# Mutational analysis of a minibinder against a Kribbella DUF2188 protein

A tryptophan projecting from a helix, with a tyrosine beside it, marks the binding site on the target, a DUF2188 domain-containing protein from Kribbella. Every structure and outcome below reflects how a predictive model sees the interface, and none is a laboratory measurement.

Target sequence: MDDVETYYDDGEWKCRWVNGREPFASGTDMSRLIAQGATVAHWYAVDHIIRDADGAIIERNSYRNAGDCSEPLLDSHRKSATPRRASA

Starting binder, 72 residues: MLEELKKIIDEVKEALKKASPPYAIDLEALLALLEYLKRRLENGEDSEEIRRQIEFAYNKAVKLIDEVARAQ

Predicted structure:
């Protein structure tokens, strides 16, 4: 299963499967396309590669061990962990 | 399979009109993915991998549509 990539191309932010020939999502809002790519990557338990406008990889998040997370990625990326320490 | 994709895409679009911001992000990702998979099928790409992706995305769509309806 290919990883998902969020990248900038032709004046837009896009998501694609790394070996895909065409993007499955595009738009003008970087944060929104990063969120969409992360959601898809989480669903399929693959890595999410994020590139900046110059094409450099600035982040790689792995969901390959996300098998115990059965919920959508609505809050898990923002609120899934305690804000300080796991015991607090 | 293609007819089921067309139907679920329409349902996702309707749910997206009603969705609050947390659900809207997931529904947008789902709509984009479903339309991508629909295009792959229309181009004759009916592989085992594509079928697996469709089944998974379809089940996610059904769940999210139900969650959006219940949040009304």
């Amino acid at each position: 299963m290919d990883d998902v990539e969020t990248y900038y191309d032709d004046g837009e932010w896009k998501c694609r499967w790394v070996n895909g020939r065409e993007p499955f999502a595009s738009g003008t809002d970087m944060s929104r396309l990063i969120a969409q790519g992360a959601t898809v990557a989480h669903w399929y338990a693959v890595d999410h590669i994020i590139r900046d406008a110059d094409g450099a990889i600035i982040e790689r998040n792995s969901y390959r061990n996300a098998g115990d997370c059965s919920e959508p990625l609505l809050d898990s990326h923002r609120k899934s962990a305690t804000p300080r320490r796991a015991s607090a | 399979m293609l007819e089921e994709l067309k139907k679920i895409i329409d349902e996702v679009k309707e749910a997206l009109k009603k969705a609050s911001p947390p659900y809207a992000i997931d529904l947008e990702a789902l709509l984009a993915l479903l339309e991508y998979l629909k295009r792959r099928l229309e181009n004759g790409e009916d592989s085992e991998e594509i079928r697996r992706q469709i089944e998974f995305a379809y089940n996610k769509a059904v769940k999210l549509i139900d969650e959006v309806a219940r949040a009304q």

That tryptophan, target Trp43, meets binder Leu30 and Leu33 from helix 2 and Phe56 and Lys60 from helix 3. Its neighbour Tyr44 touches binder Leu33, Gln53 and Phe56. Elsewhere on helix 2, binder Ala32 and Tyr36 lie against the target's strands, while Glu28 and Arg39 form salt bridges with target Arg32 and Glu22, respectively. Each candidate is built from the best design so far, the incumbent, and compared with it.

(1) The mutations p.Tyr36Phe in helix 2 and p.Leu64Ile in helix 3 leave predicted affinity about the same. Binder Phe36 covers target Trp17, Glu22 and Phe24 just as the tyrosine does, suggesting that the hydroxyl adds little. Binder Ile64 gains a contact with target Trp43 without evident benefit. The starting design remains the incumbent.

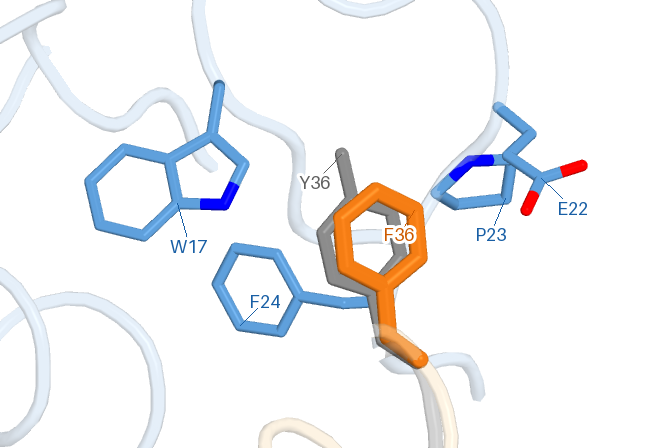
The p.Tyr36Phe site, with the old side chain in gray, the new one in orange, and target Trp17, Glu22, Pro23 and Phe24 in blue. The close-ups each come from a single predicted structure, whose polar contacts are dashed; a bond that most other predictions lack is treated as absent in the text.

(2) With p.Asp26Glu in helix 2, the candidate roughly matches the incumbent in silico and is not retained. The binder's aspartate hydrogen-bonds to target Thr39, whereas the longer glutamate only grazes Thr39 and Trp43. That hydrogen bond therefore appears dispensable.

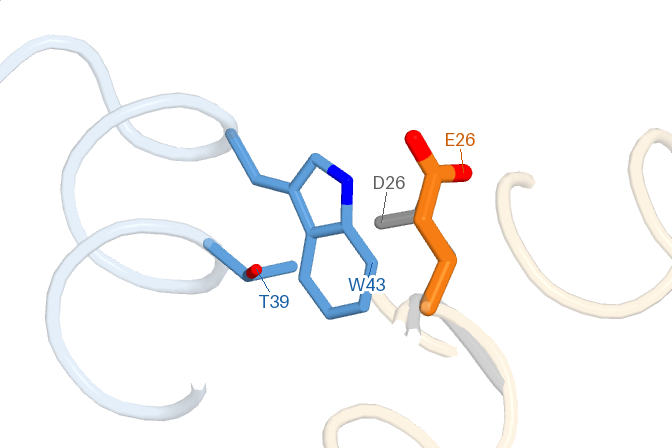
The p.Asp26Glu site beside target Thr39 and Trp43, with the old binder superposed on the new pose.

(3) Combining p.Tyr23Arg, p.Asp26Glu and p.Leu64Gly makes no appreciable difference to predicted affinity. Binder Glu26 now rests against target Trp43 in place of the hydrogen bond to Thr39. Binder positions 23 and 64 have no stable target contact before or after, and the incumbent stands.

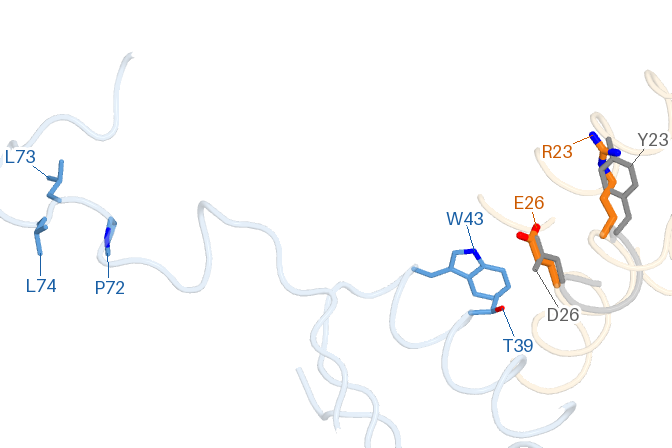
The p.Asp26Glu and p.Tyr23Arg sites with target Thr39, Trp43, Pro72, Leu73 and Leu74.

(4) The candidate carrying p.Tyr36Arg and p.Phe56Trp underperforms by a wide margin in silico and is discarded. In the incumbent, binder Tyr36 covers target Trp17, Glu22 and Phe24, and binder Phe56 meets target Trp43 and Tyr44. The mutant cannot be placed reliably, so its contacts are unknown. A bulky indole may crowd the target's aromatic pair, or arginine may suit the strand surface poorly, but the two effects cannot be separated.

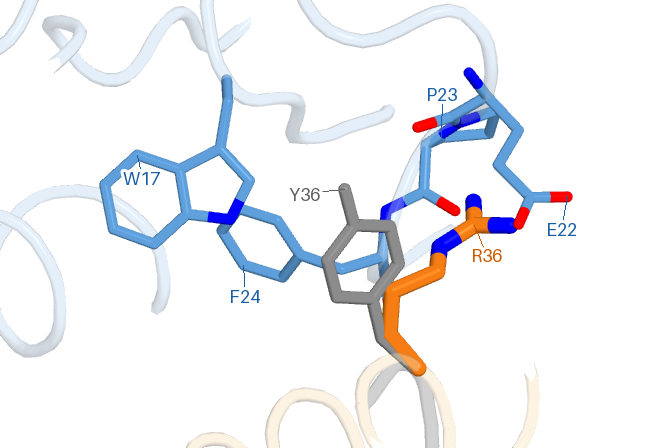
The p.Tyr36Arg site near target Trp17, Glu22, Pro23 and Phe24, with the variant superposed on the earlier pose.

(5) With p.Phe56Ile alone, predicted affinity increases. The smaller, branched side chain in helix 3 keeps target Tyr44 but gives up Trp43. New contacts appear around it, as binder Leu33 reaches target Phe24, binder Arg52 reaches target Met1, and binder Gln53 reaches target Trp17. Removing bulk plausibly lets both helices settle more snugly. This candidate becomes the incumbent.

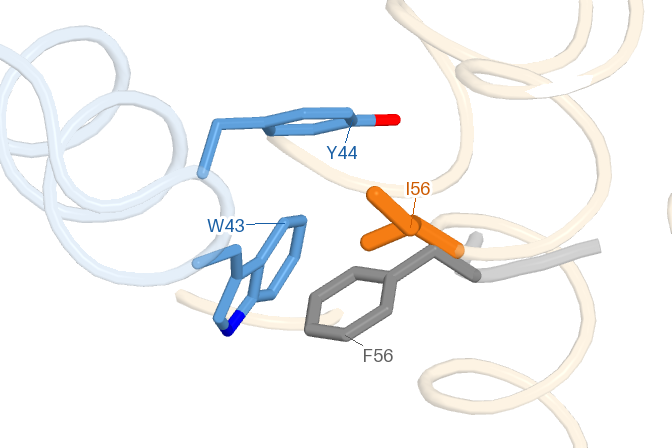
The p.Phe56Ile site with target Trp43 and Tyr44.

(6) Introducing p.Glu49Trp in helix 3 decreases predicted affinity. The binder's glutamate only brushes target Met1, while the tryptophan lies against target Trp17. However, binder Arg40 also comes close to target Arg21, and repulsion between these positive charges may outweigh the added aromatic contact. The mutation is dropped.

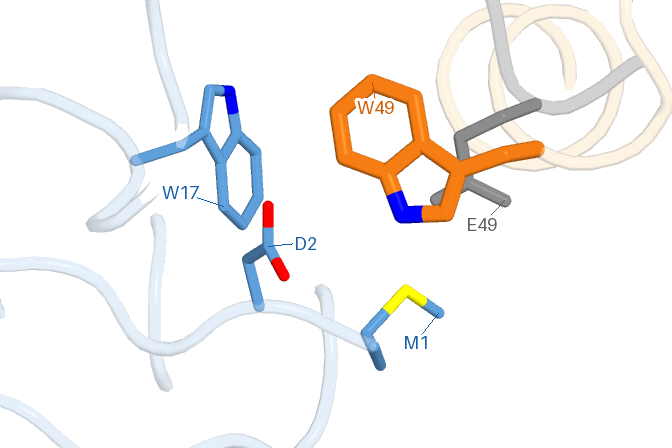
The p.Glu49Trp site with target Met1, Asp2 and Trp17.

(7) The helix 2 mutation p.Leu33Phe underperforms the incumbent in silico. Phenylalanine keeps the leucine's contacts with target Trp17, Phe24 and Tyr44 and adds Val40 and Trp43. Meanwhile, binder Asp26 loses its hydrogen bond to target Thr39, and binder Ala32 parts from target Ala25. The larger ring may gain its contacts by wedging the rest of the helix away, and Leu33 stays.

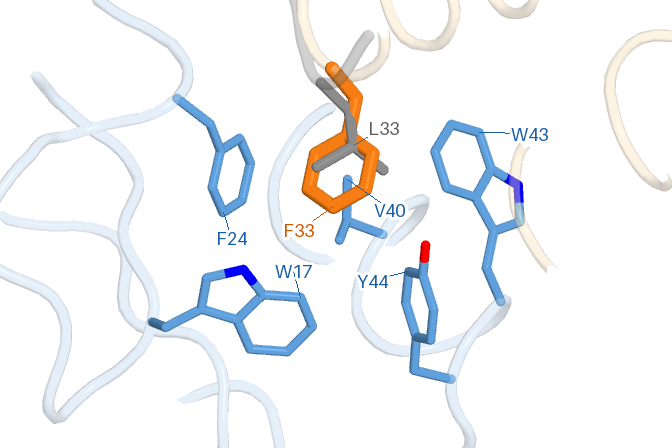
The p.Leu33Phe site among target Trp17, Phe24, Val40, Trp43 and Tyr44.

(8) Together, p.Leu34Met, p.Ile56Phe and p.Lys60Arg decrease predicted affinity, and none is kept. Binder position 34 has no stable target contact in either form, and Arg60 adds target Cys69 to the lysine's contact with Trp43. Binder Phe56 regains target Trp43, but binder Leu33 loses target Phe24 and binder Arg52 loses target Met1. This largely reverses candidate 5, making the restored phenylalanine the likeliest cause, although the other mutations may contribute.

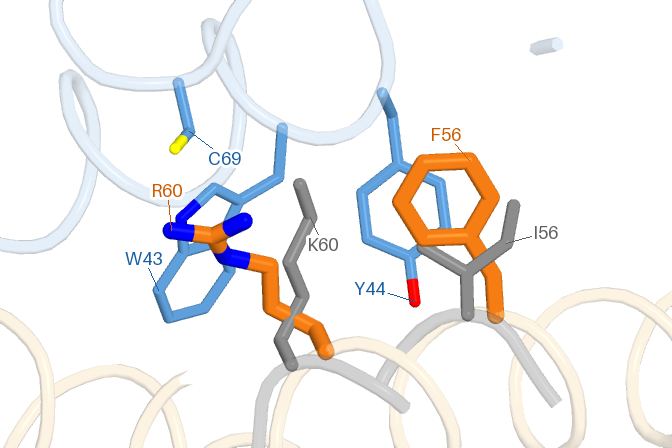
The p.Ile56Phe and p.Lys60Arg sites with target Trp43, Tyr44 and Cys69.

(9) When p.Gln53Gly is introduced in helix 3, predicted affinity decreases. The backbone hydrogen bond to target Tyr44 survives, but the side-chain packing against target Met1, Trp17 and Tyr44 disappears. Binder Leu33 and Arg52 also lose target Phe24 and Met1, respectively. This position seems to need a side chain long enough to fill the space, and glycine may also loosen the helix. The incumbent is unchanged.

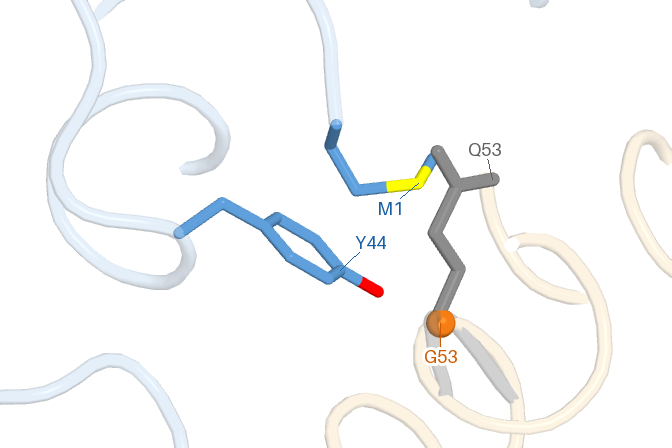
The p.Gln53Gly site beside target Met1 and Tyr44, with the old binder superposed on the new pose.

(10) The pair p.Leu33Tyr and p.Tyr36Lys underperforms in silico and is set aside. The binder adopts a different pose, in which position 33 keeps target Trp17 but trades Phe24 and Tyr44 for Met1 and Asp2. Binder Lys36 forms a salt bridge with target Asp2, leaving the tyrosine's patch of Trp17, Glu22, Pro23 and Phe24. A larger, more polar residue may fit the leucine's hydrophobic niche poorly, though neither mutation is tested alone.

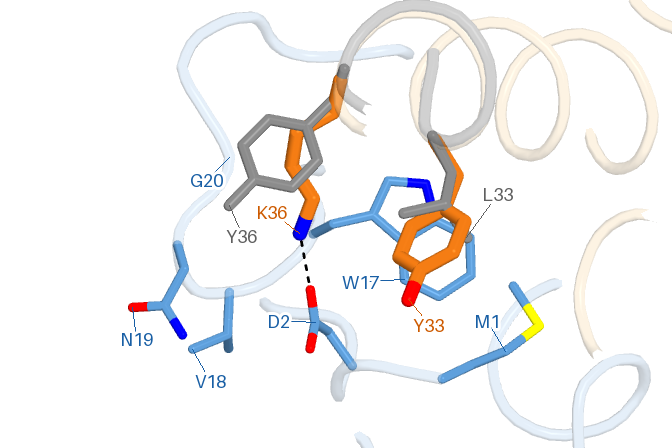
The p.Leu33Tyr and p.Tyr36Lys sites with target Met1, Asp2, Trp17, Val18, Asn19 and Gly20, the old binder superposed on the new pose.

(11) With p.Glu28Leu and p.Ala32Gly in helix 2, predicted affinity decreases sharply. No dependable binding arrangement emerges, so only the incumbent's contacts can inform the explanation. Leucine cannot reproduce the salt bridge from binder Glu28 to target Arg32, and glycine lacks the methyl group that binder Ala32 sets against target Ala25. Either loss, or glycine's weak helix propensity, could be responsible. Both original residues stay.

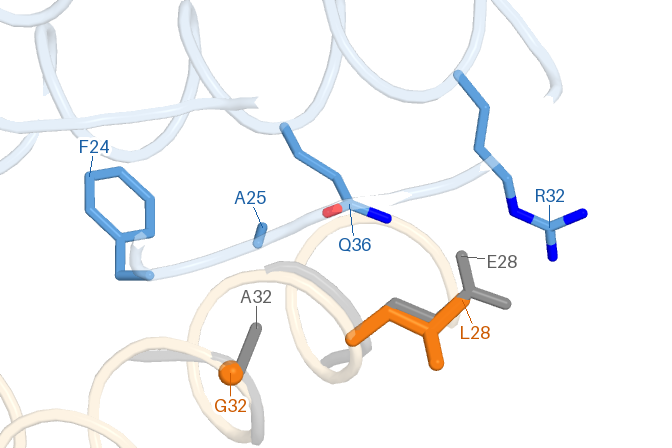
The p.Glu28Leu and p.Ala32Gly sites with target Phe24, Ala25, Arg32 and Gln36, the variant superposed on the earlier pose.

(12) The candidate carrying p.Leu30Met and p.Gln53Arg outperforms the incumbent in silico and replaces it. Binder Met30 touches target Trp43, as the leucine does. Binder Arg53 preserves the glutamine's contacts with target Met1, Trp17 and Tyr44, including the backbone hydrogen bond, and adds a salt bridge to target Asp2. Binder Leu33 loses target Phe24. The new charge pair is a possible explanation, but the flexible methionine could equally fit the tryptophan better.

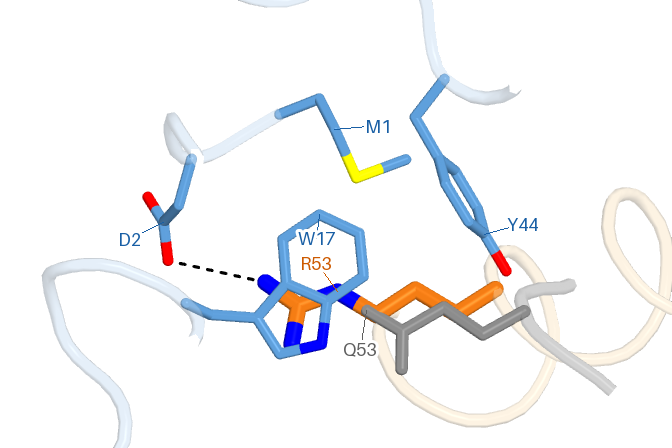
The p.Gln53Arg site with target Met1, Asp2, Trp17 and Tyr44.

(13) After p.Arg39Pro, p.Arg40Lys and p.Lys60Arg, predicted affinity holds about level. Proline removes the salt bridge from binder position 39 to target Glu22, while Lys40 maintains its own. Binder Arg60 stays on target Trp43, and binder Ile25 gains target Ala35. The lost bridge appears nonessential in this setting, and the incumbent is retained.

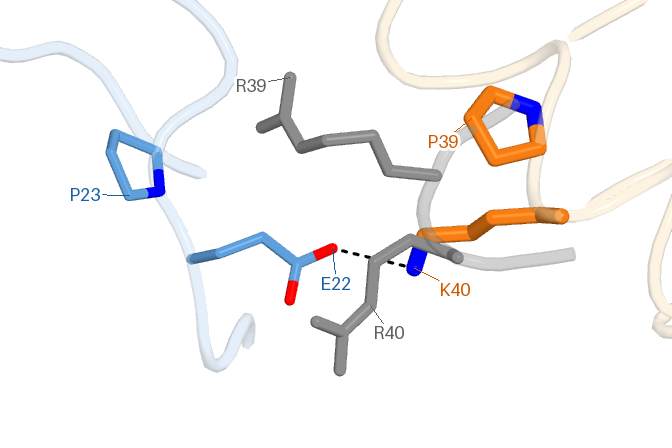
The p.Arg40Lys and p.Arg39Pro sites with target Glu22 and Pro23.

(14) Combining p.Ala24Thr, p.Tyr36Ser and p.Glu67Ala increases predicted affinity, and all three are carried forward. Binder Ser36 keeps only target Phe24, giving up Trp17, Glu22 and Pro23, and binder Arg39 and Arg40 lose their salt bridges to target Glu22. Near the start of helix 2, however, binder Ile25 gains target Arg32 and Ala35. A smaller residue at position 36 may let that end sit closer to the target helix. Binder positions 24 and 67 make no stable target contact, but they could act indirectly.

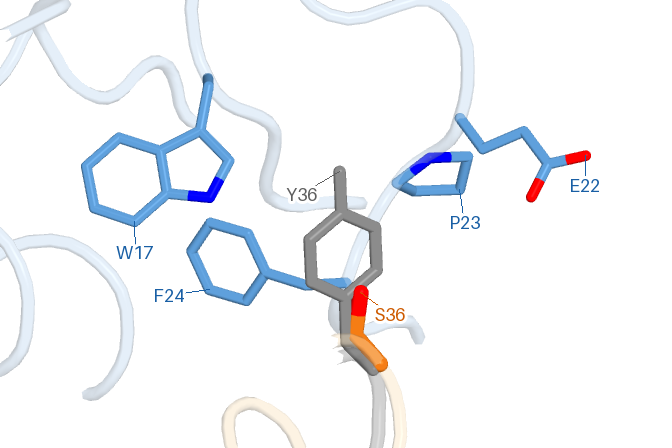
The p.Tyr36Ser site with target Trp17, Glu22, Pro23 and Phe24.

(15) With p.Leu16Lys in helix 1 and p.Leu27Val in helix 2, the candidate outperforms in silico and becomes the incumbent. Neither position engages the target steadily before or after, and binder Asp26 loses its hydrogen bond to target Thr39. The contacts do not explain this gain.

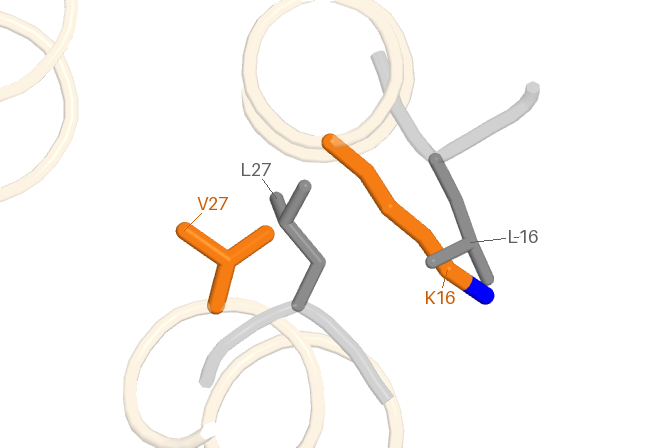
The p.Leu16Lys and p.Leu27Val sites, with no target residue near enough to draw.

(16) The mutations p.Lys7Arg, p.Arg40Lys and p.Lys60Glu leave predicted affinity essentially unchanged and are not adopted. Binder position 7 has no stable target contact, and position 40 loses its faint contact with target Trp17 and Glu22. The backbone hydrogen bond from binder Ala57 to target Tyr44 also disappears. Binder Glu60 still lies against target Trp43 despite the charge reversal, suggesting that the side chain's hydrocarbon portion matters more than its charge.

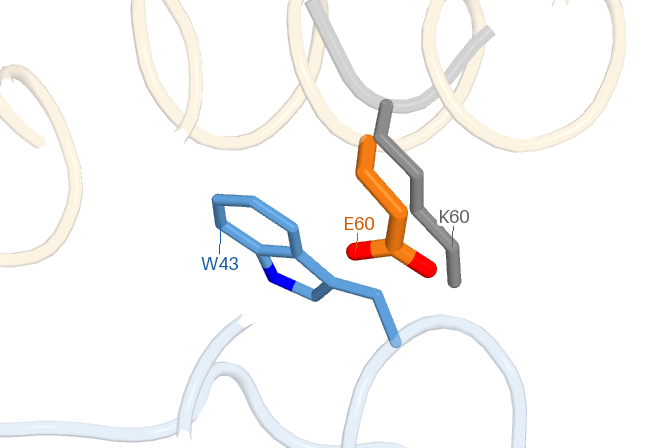
The p.Lys60Glu site with target Trp43.

(17) Pairing p.Asp26Glu with p.Arg53Gln gives a near tie in silico, so the incumbent stands. Binder Glu26 makes fuller contact with target Thr39 and Trp43, and binder Leu33 gains target Trp17. Binder Gln53 loses the salt bridge to target Asp2 but keeps Met1, Trp17 and Tyr44. Unless the new contacts compensate, that bridge contributes little, which cautions against crediting arginine alone for candidate 12.

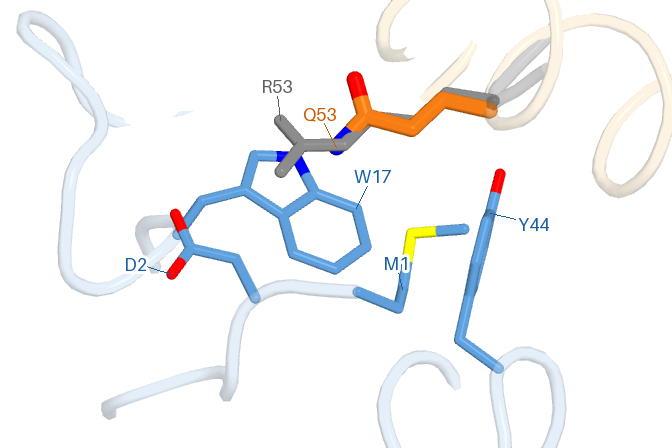
The p.Arg53Gln site with target Met1, Asp2, Trp17 and Tyr44.

(18) On its own, p.Arg40Lys has no clear effect on predicted affinity. The binder's arginine only skims target Trp17 and Glu22, and the lysine makes no lasting contact. This helix 2 position appears peripheral, and the mutation is not kept.

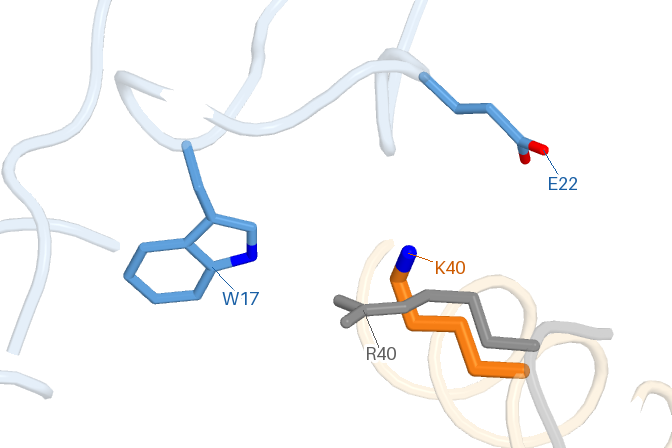
The p.Arg40Lys site with target Trp17 and Glu22.

Candidate 15 is the best design overall, far outperforming the starting binder in silico with a confidently predicted interface. It carries p.Leu16Lys, p.Ala24Thr, p.Leu27Val, p.Leu30Met, p.Tyr36Ser, p.Gln53Arg, p.Phe56Ile and p.Glu67Ala.

Final binder: MLEELKKIIDEVKEAKKKASPPYTIDVEAMLALLESLKRRLENGEDSEEIRRRIEIAYNKAVKLIDAVARAQ

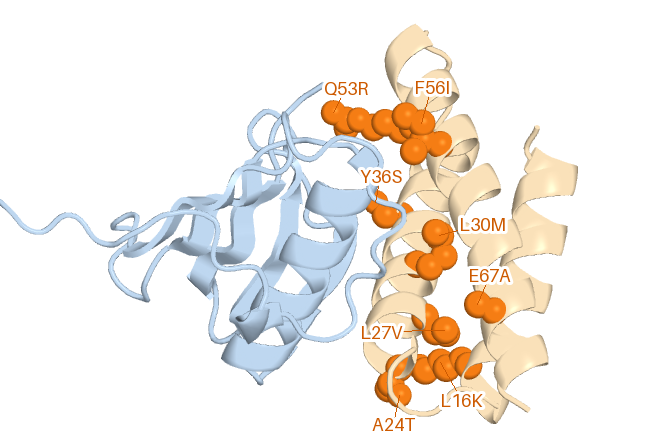
The final complex, with the target in pale blue, the binder in pale orange, and side chains that differ from the start as orange spheres.

The predictions favor a binder that surrounds target Trp43 and Tyr44 with moderately sized aliphatic side chains: methionine or leucine at binder position 30, leucine at 33 and isoleucine at 56. At binder position 53 they favor a long side chain, arginine or glutamine, spanning target Met1, Trp17 and Tyr44, while position 60 can meet Trp43 with either charge. Along helix 2, they support keeping binder Ile25 and Ala29 against the target helix, Glu28 paired with target Arg32, and Ala32 against target Ala25. A small serine suffices at binder position 36, and the polar links to target Glu22 and Thr39 appear optional.

The predictions disfavor aromatic bulk at binder positions 33 and 56, tryptophan at 49, glycine at 53, and the joint loss of Glu28 and Ala32. Positive residues at binder position 36 are also suspect, although they are tested only alongside other mutations. Overall, the modelled interface seems to reward a close fit of both helices more than additional contacts from any one large side chain.